# Minibinder design against a Rotaria PiggyBac-derived protein

The starting design was an 89-residue minibinder that laid its first strand along a strand of its target, the PiggyBac transposable element-derived protein domain-containing protein from Rotaria sp. Silwood2. All structures and binding outcomes here were computed, with no measurements behind them.

Target sequence: MPKKPAKYGIKFWLLCDFDTRYVLALELYTGKIENVVQRNLSTNVVLRLIDQLPSNIQQGRNVTYDRYFTDFNLTQALLECKMTSLGVVDHKRSFVPIELKVVRSDLYSSWFYFNGSNVILSYQAKKKKLPIILLSTSHELPEIFDDDKKLPTMIHDYNQT

Starting binder: QSLYNKGAKFIPIINKKDGKYLIKGYPRKGLSESELKRFVKVVLHLKEKNNADSVIIYASEKQKEEFIKLFGDKLDDKYEFKIISEDQQ

The two are predicted to dock like this:
């Protein structure tokens, strides 16, 4: 009778410097808490990781995070620390306008949604698939590459990390 | 739905349509002066960086008047305003 490998192990939340790849901070992940149960848990993880850094190291930096962490309120808290951010947004998030979440027939189209310091991108990367949603406070003047896919710089920058 | 009230506005880019690069802008009604200025800055930036063939802005008559002032000398023959009612925004 075949047995599956163990699904769980010891995991950490990491904050890494993009340029040097140095681990700046870490925190133990407990592994048994559902990621979607409470959003303030994921936001608090990011803020606790940031708080491990001296304030002079925080100022002027950009934080990139995955869909688990991306939240509108987190971007505001980071701006209060003089930090910008970039992250992929879960389609289920209520702060994203509904029109940005629907499949579009215009392949490789980009929609930019501006609210204060925030820019939300909706990019139709694949036919008949939900668009990619990014949230940024570091792309005040977002650009699009002149290539076959008209790739937004927000996606290019996210993929570099 | 409450987060929907956070000043939604958008500028889509359509990948090649009939062999041309198009920018379409859909400003929401009720944008503040600073939001209108940001919309203009983004449209100008995207148009120049992508060498867009045309720009279409779907706006109310009142917004069109404001955009004409804000774009100023930067408007050329590649720009078009299509008038829509505020109810359509």
């Amino acid at each position: 009778m075949p047995k599956k490998p163990a699904k769980y192990g010891i995991k950490f939340w990491l904050l890494c410097d993009f340029d040097t790849r140095y681990v700046l901070a870490l925190e133990l992940y407990t592994g048994k808490i559902e990621n979607v149960v409470q959003r303030n848990l994921s936001t608090n993880v990011v803020l606790r990781l940031i708080d491990q850094l001296p304030s002079n190291i925080q100022q002027g930096r950009n934080v990139t995070y995955d869909r688990y962490f991306t939240d509108f309120n987190l971007t505001q808290a980071l701006l209060e620390c003089k930090m910008t951010s970039l992250g992929v947004v879960d389609h289920k998030r209520s702060f994203v306008p509904i029109e940005l979440k629907v499949v579009r027939s215009d392949l490789y189209s980009s929609w930019f949604y501006f609210n204060g310091s925030n820019v939300i991108l909706s990019y139709q990367a694949k036919k008949k698939k939900l668009p990619i949603i990014l949230l940024s406070t570091s792309h005040e003047l977002p650009e699009i590459f002149d290539d076959d896919k008209k790739l937004p710089t927000m996606i290019h920058d996210y993929n570099q990390t | 739905q409450s987060l929907y009230n956070k000043g939604a506005k958008f500028i889509p880019i359509i990948n090649k349509k009939d062999g041309k690069y198009l920018i379409k802008g859909y400003p929401r009604k009720g944008l503040s002066e600073s939001e209108l200025k940001r919309f203009v800055k983004v449209v100008l930036h995207l148009k120049e960086k992508n060498n867009a063939d045309s720009v279409i802005i779907y706006a109310s008559e009142k917004q069109k008047e404001e955009f004409i002032k804000l774009f100023g000398d930067k408007l050329d023959d590649k720009y078009e305003f299509k008038i829509i009612s505020e109810d359509q925004q």

Binder Lys9, Ile11 and Ile13 made backbone hydrogen bonds with target Phe114, Phe112 and Ser110, respectively. Binder Leu3 and Tyr4 rested against target Phe95 and Pro97, while the binder's first helix covered target Phe114, Leu141 and Glu143. This design was the first running best, and each candidate was built on the running best of the moment.

1. Once Asn50Glu was made, the binder was predicted to grip the target more loosely than the running best did. Loop residue Asn50 had only grazed target Ile144 and Phe145, and the candidate could not be placed reliably. Repulsion from nearby target Glu143 and Asp146 was one possible cause.

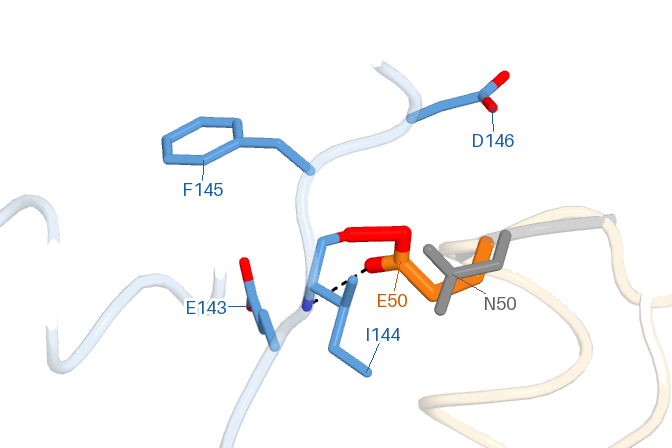
Asn50Glu beside target Glu143, Ile144, Phe145 and Asp146, with the old side chain gray, the new one orange and target residues blue. Dashes in these pictures mark polar contacts in a single prediction; a bond that most other predictions lack is treated as absent in the text.

2. Tyr21Ile+Arg38Tyr was expected to leave the binder less able to bind. Tyr21, on the second strand, had lain against target Lys150 and hydrogen-bonded to it. Arg38, on the first helix, had touched target Phe114 and bonded to the backbone of target Gly116. Losing these polar links may have hurt, but the new pose was uncertain and neither replacement was isolated.

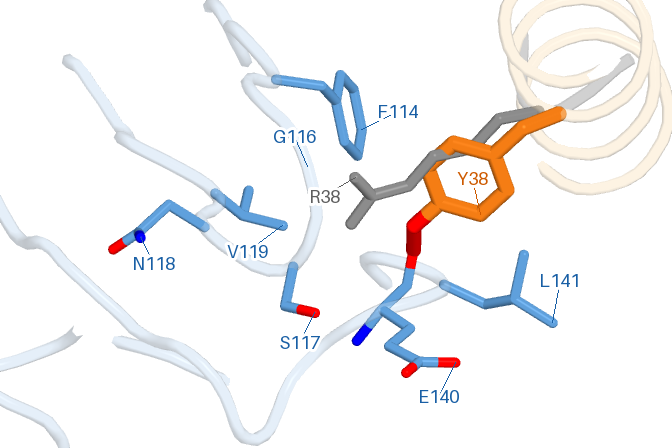
Arg38Tyr near target Phe114, Gly116 and Leu141.

3. Relative to the running best, Tyr21Lys+His45Met seemed in the model to strongly disfavor complex formation. His45, on the first helix, had contacted target Leu141 and hydrogen-bonded to target Glu143. Methionine could not donate such a bond, and Lys21 may have repelled target Lys150, although no dependable pose was available to check either idea.

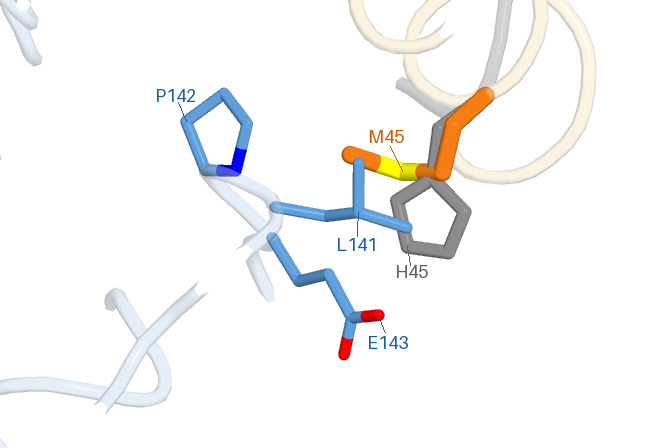
His45Met with target Leu141, Pro142 and Glu143.

4. In our computational screen, Phe10Leu+Pro12Gly was predicted to strengthen binding. On the first strand, Leu10 kept the phenylalanine's contacts with target Trp111 and Tyr113, whereas Gly12 only brushed the Trp111 that proline had leaned on. Binder Asn50 gained a hydrogen bond to the backbone of target Ile144, and binder Lys9 stopped packing against target Phe114. Proline fits strands poorly, so its removal may have eased pairing, though the replacements were not tested separately. Both were carried forward.

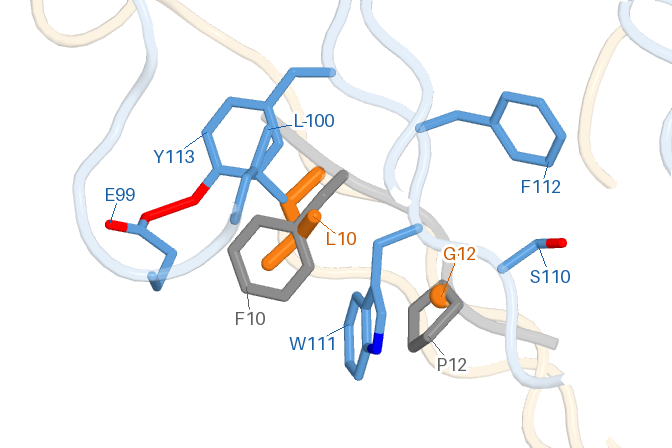
Phe10Leu+Pro12Gly along target Ser110, Trp111, Phe112 and Tyr113.

5. With Ser2Glu+Ala8Gln+Arg28Ala+Leu46Lys, the modelled grip was looser than that of the running best. On the first helix, Lys46 gained a salt bridge with target Glu143 and a bond to the backbone of target Pro142. However, Gln8 lost the alanine's contact with target Tyr113, binder Arg38 left target Phe114 and Gly116, and binder Lys41 left target Leu141. Neither new loop residue, Glu2 or Ala28, held a contact. The losses apparently outweighed the gains.

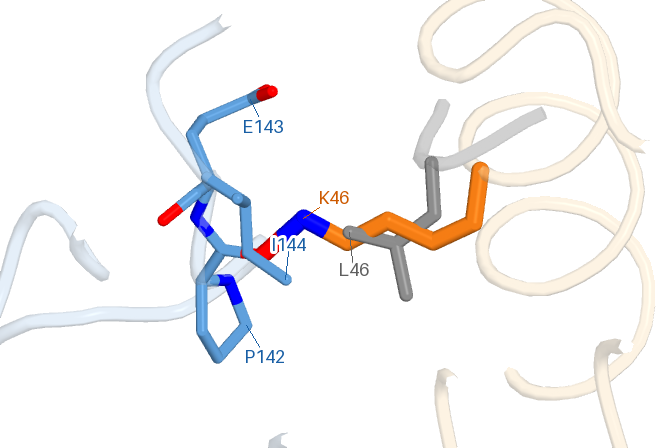
Leu46Lys beside target Pro142, Glu143 and Ile144.

6. The Asn15Asp+Lys49Glu variant was predicted to be less able to bind. Asn15, on the first strand, had rested against target Lys150, while Asp15 sat close to target Asp106, suggesting charge repulsion. Helix position 49 made no lasting contact either way, and binder Lys41 lost its hold on target Leu141.

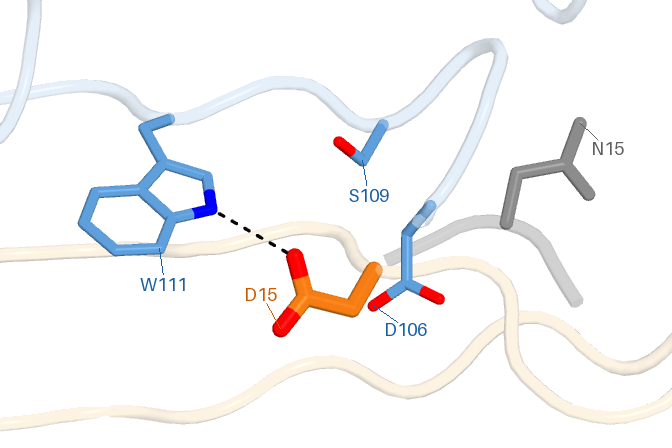
Asn15Asp near target Asp106, Ser109 and Trp111, with the old binder laid onto the new pose.

7. Relative to the running best, Ala8Tyr was computed to favor complex formation. At the start of the first strand, alanine had reached only target Tyr113. Tyrosine added target Pro97, Phe114, Asn115 and Ile120, and binder Val42 picked up target Leu141. The ring probably covered a largely hydrophobic patch that a methyl group could not. This candidate became the running best.

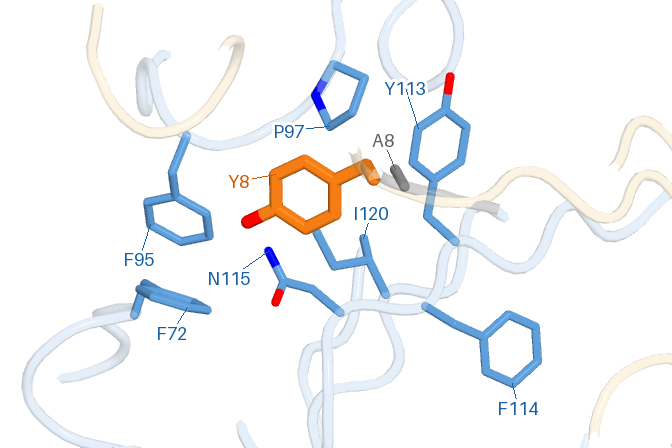
Ala8Tyr among target Pro97, Tyr113, Phe114, Asn115 and Ile120.

8. In our screen, Asn5Gln+Tyr8Phe+Leu22Val+Asp87Glu was predicted to strengthen binding. The pose shifted, and Phe8 traded the tyrosine's broad contacts for packing and a backbone hydrogen bond with target Phe114. Binder Leu10 now paired with target Phe112, suggesting that the strand had slid by one residue. Binder Tyr4 and Lys9 gained target Tyr113, while binder Arg38 lost target Phe114. Loop positions 5 and 87 and second-strand position 22 had no stable target contacts, but indirect effects could not be excluded. All four replacements were kept.

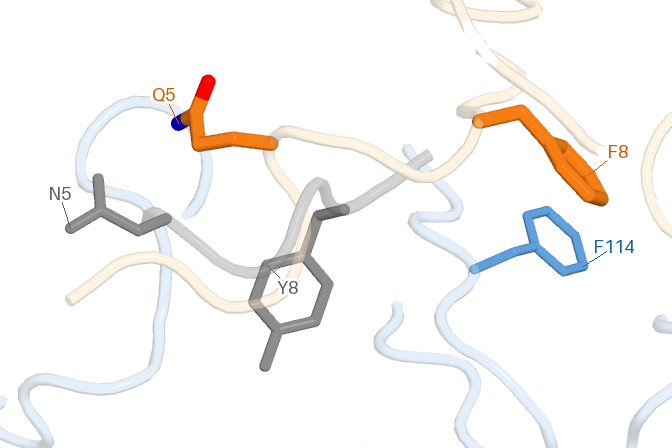
Tyr8Phe and Asn5Gln with target Phe114, the old binder superimposed on the new pose.

9. Once Gly30Asn+Lys49Arg was made, the binder was expected to grip about as tightly as the running best, which stayed in place. Unlike lysine, Arg49 formed a salt bridge with target Glu143, while loop position 30 remained uninvolved. The cost of desolvating the charges may have offset the new pairing.

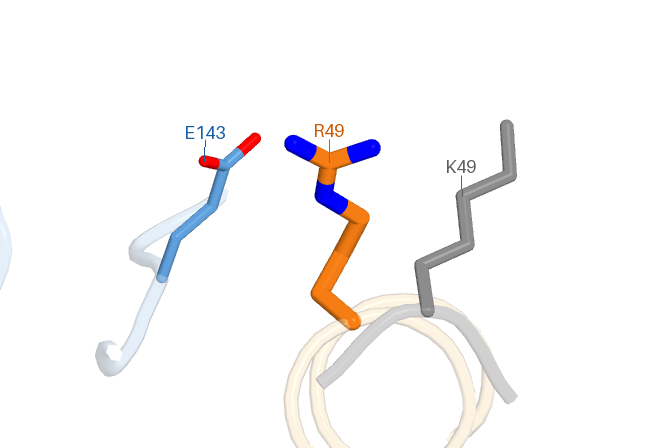
Lys49Arg beside target Glu143.

10. Tyr21Lys+Lys41Glu+Val42Ile+Ile68Lys was predicted to leave the binder less able to bind. Tyr21 had lain against target Ile144 and Lys150. Lys21 instead bridged to target Asp146, but brought its positive charge near that same Lys150. On the first helix, Glu41 lost target Leu141 and Ile42 lost target Pro142, while position 68 on the second helix made no lasting contact. The first strand also moved back toward its earlier pairing, so several causes were plausible.

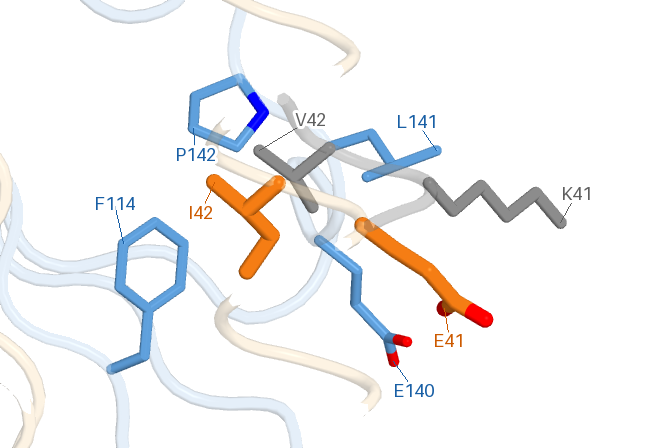
Val42Ile and Lys41Glu near target Phe114, Glu140, Leu141 and Pro142.

11. Relative to the running best, Phe8Ala+Gly12Ala+Lys16Arg+Asn50Leu seemed in the model to greatly disfavor complex formation. Both alanines kept their backbone bonds, but Ala8 lost the ring's packing against target Phe114. Leu50 touched target Ile144 without the asparagine's hydrogen bond, and loop residue Arg16 found no stable partner. Binder Leu10, Ile13 and Ile14 also lost contacts. Poorer packing along the strand probably contributed.

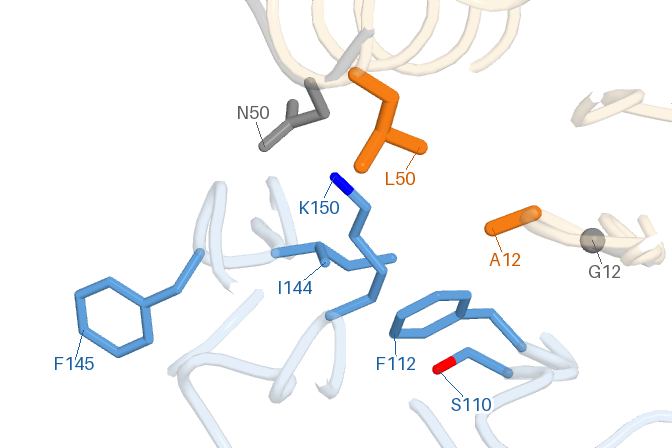
Asn50Leu and Gly12Ala with target Ser110, Phe112 and Ile144, the old binder laid onto the new pose.

12. In our screen, Lys49Arg alone was predicted to leave binding unchanged, and it was not kept. Arginine again made the salt bridge to target Glu143 that lysine lacked. This suggested that Gly30Asn had not been masking a benefit in candidate 9.

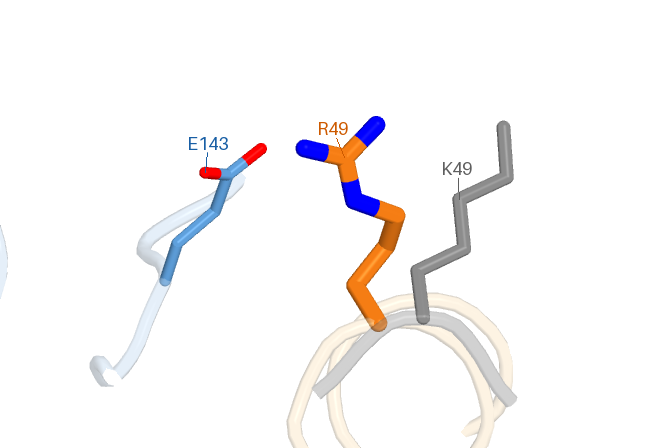
Lys49Arg with target Glu143.

13. With Asn50Glu+Phe71Met, the predicted grip was looser than that of the running best. Glu50 kept the bond to the backbone of target Ile144, but packed against that residue instead of target Glu143. Position 71, on the second helix, had no stable target contact. As in candidate 1, a carboxylate may have suited this acidic loop poorly, although Phe71Met could also have affected the fold.

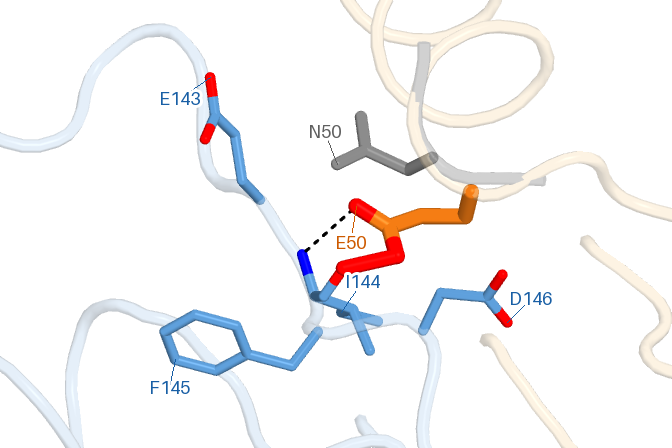
Asn50Glu near target Glu143, Ile144, Phe145 and Asp146.

14. Ser34Glu+Lys49Arg was expected to leave the binder just as able to bind, so the running best stood. Position 34, on the first helix, engaged the target neither before nor after. Arg49 once more paired with target Glu143, while binder Asn50 lost its bond to target Ile144. These changes may have been minor or may have cancelled.

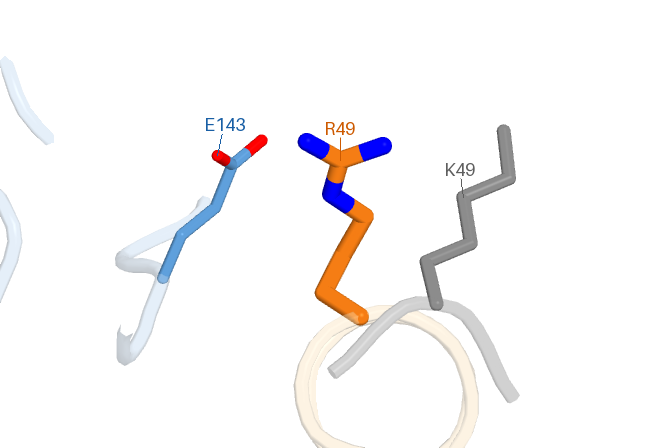
Lys49Arg and target Glu143 in close-up.

15. Relative to the running best, Gly7Leu+Phe8Glu was computed to strongly disfavor complex formation. Loop residue Gly7 had only skimmed target Phe114, whereas Leu7 reached target Tyr113 and Asn115. Glu8 kept its backbone bond to target Phe114 but lost the packing, and the pairing with target Phe112 passed from binder Leu10 to Ile11. Exchanging a ring for a charge probably unsettled the strand, though the loss of glycine's flexibility may have contributed.

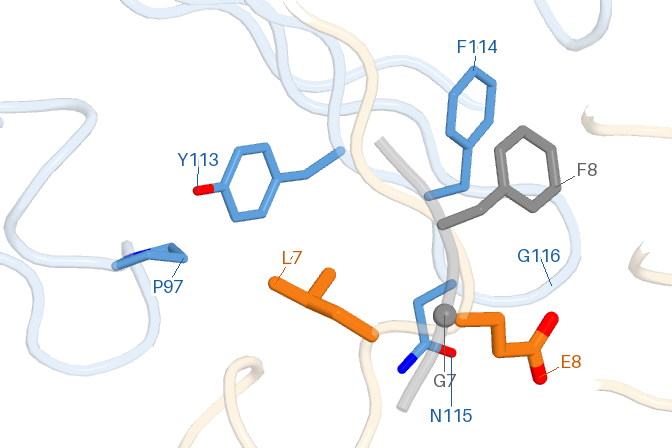
Gly7Leu+Phe8Glu near target Pro97, Tyr113, Phe114 and Asn115.

The overall best was candidate 8, which differed from the start by Asn5Gln+Ala8Phe+Phe10Leu+Pro12Gly+Leu22Val+Asp87Glu. It was predicted to bind far better than the starting design, with a confidently modelled interface.

Final binder: QSLYQKGFKLIGIINKKDGKYVIKGYPRKGLSESELKRFVKVVLHLKEKNNADSVIIYASEKQKEEFIKLFGDKLDDKYEFKIISEEQQ

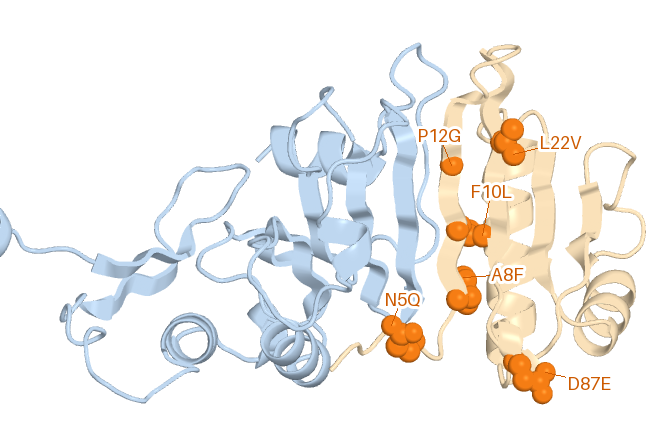
The final complex, with the target pale blue, the binder pale orange and side chains that differ from the start as orange spheres.

The predictions favored a binder strand paired through positions 8, 10 and 12 with target Phe114, Phe112 and Ser110. The clearest preference was for an aromatic ring at binder position 8, while Leu10 and Gly12 were favored as a pair. Around that strand, binder Tyr4 covered target Pro97 and Tyr113, binder Tyr21 covered target Ile144 and Lys150, and the compact, hydrophobic Val42 met target Phe114, Leu141 and Pro142. The polar binder residues His45 and Asn50 supplied hydrogen bonds to the target's acidic loop.

The predictions disfavored glutamate at binder position 50, and an extra salt bridge from position 49 brought no computed gain. On the weaker evidence of combined replacements, they also favored avoiding aspartate at 15, replacement of Tyr21 or His45, and any small or nonaromatic polar side chain at 8.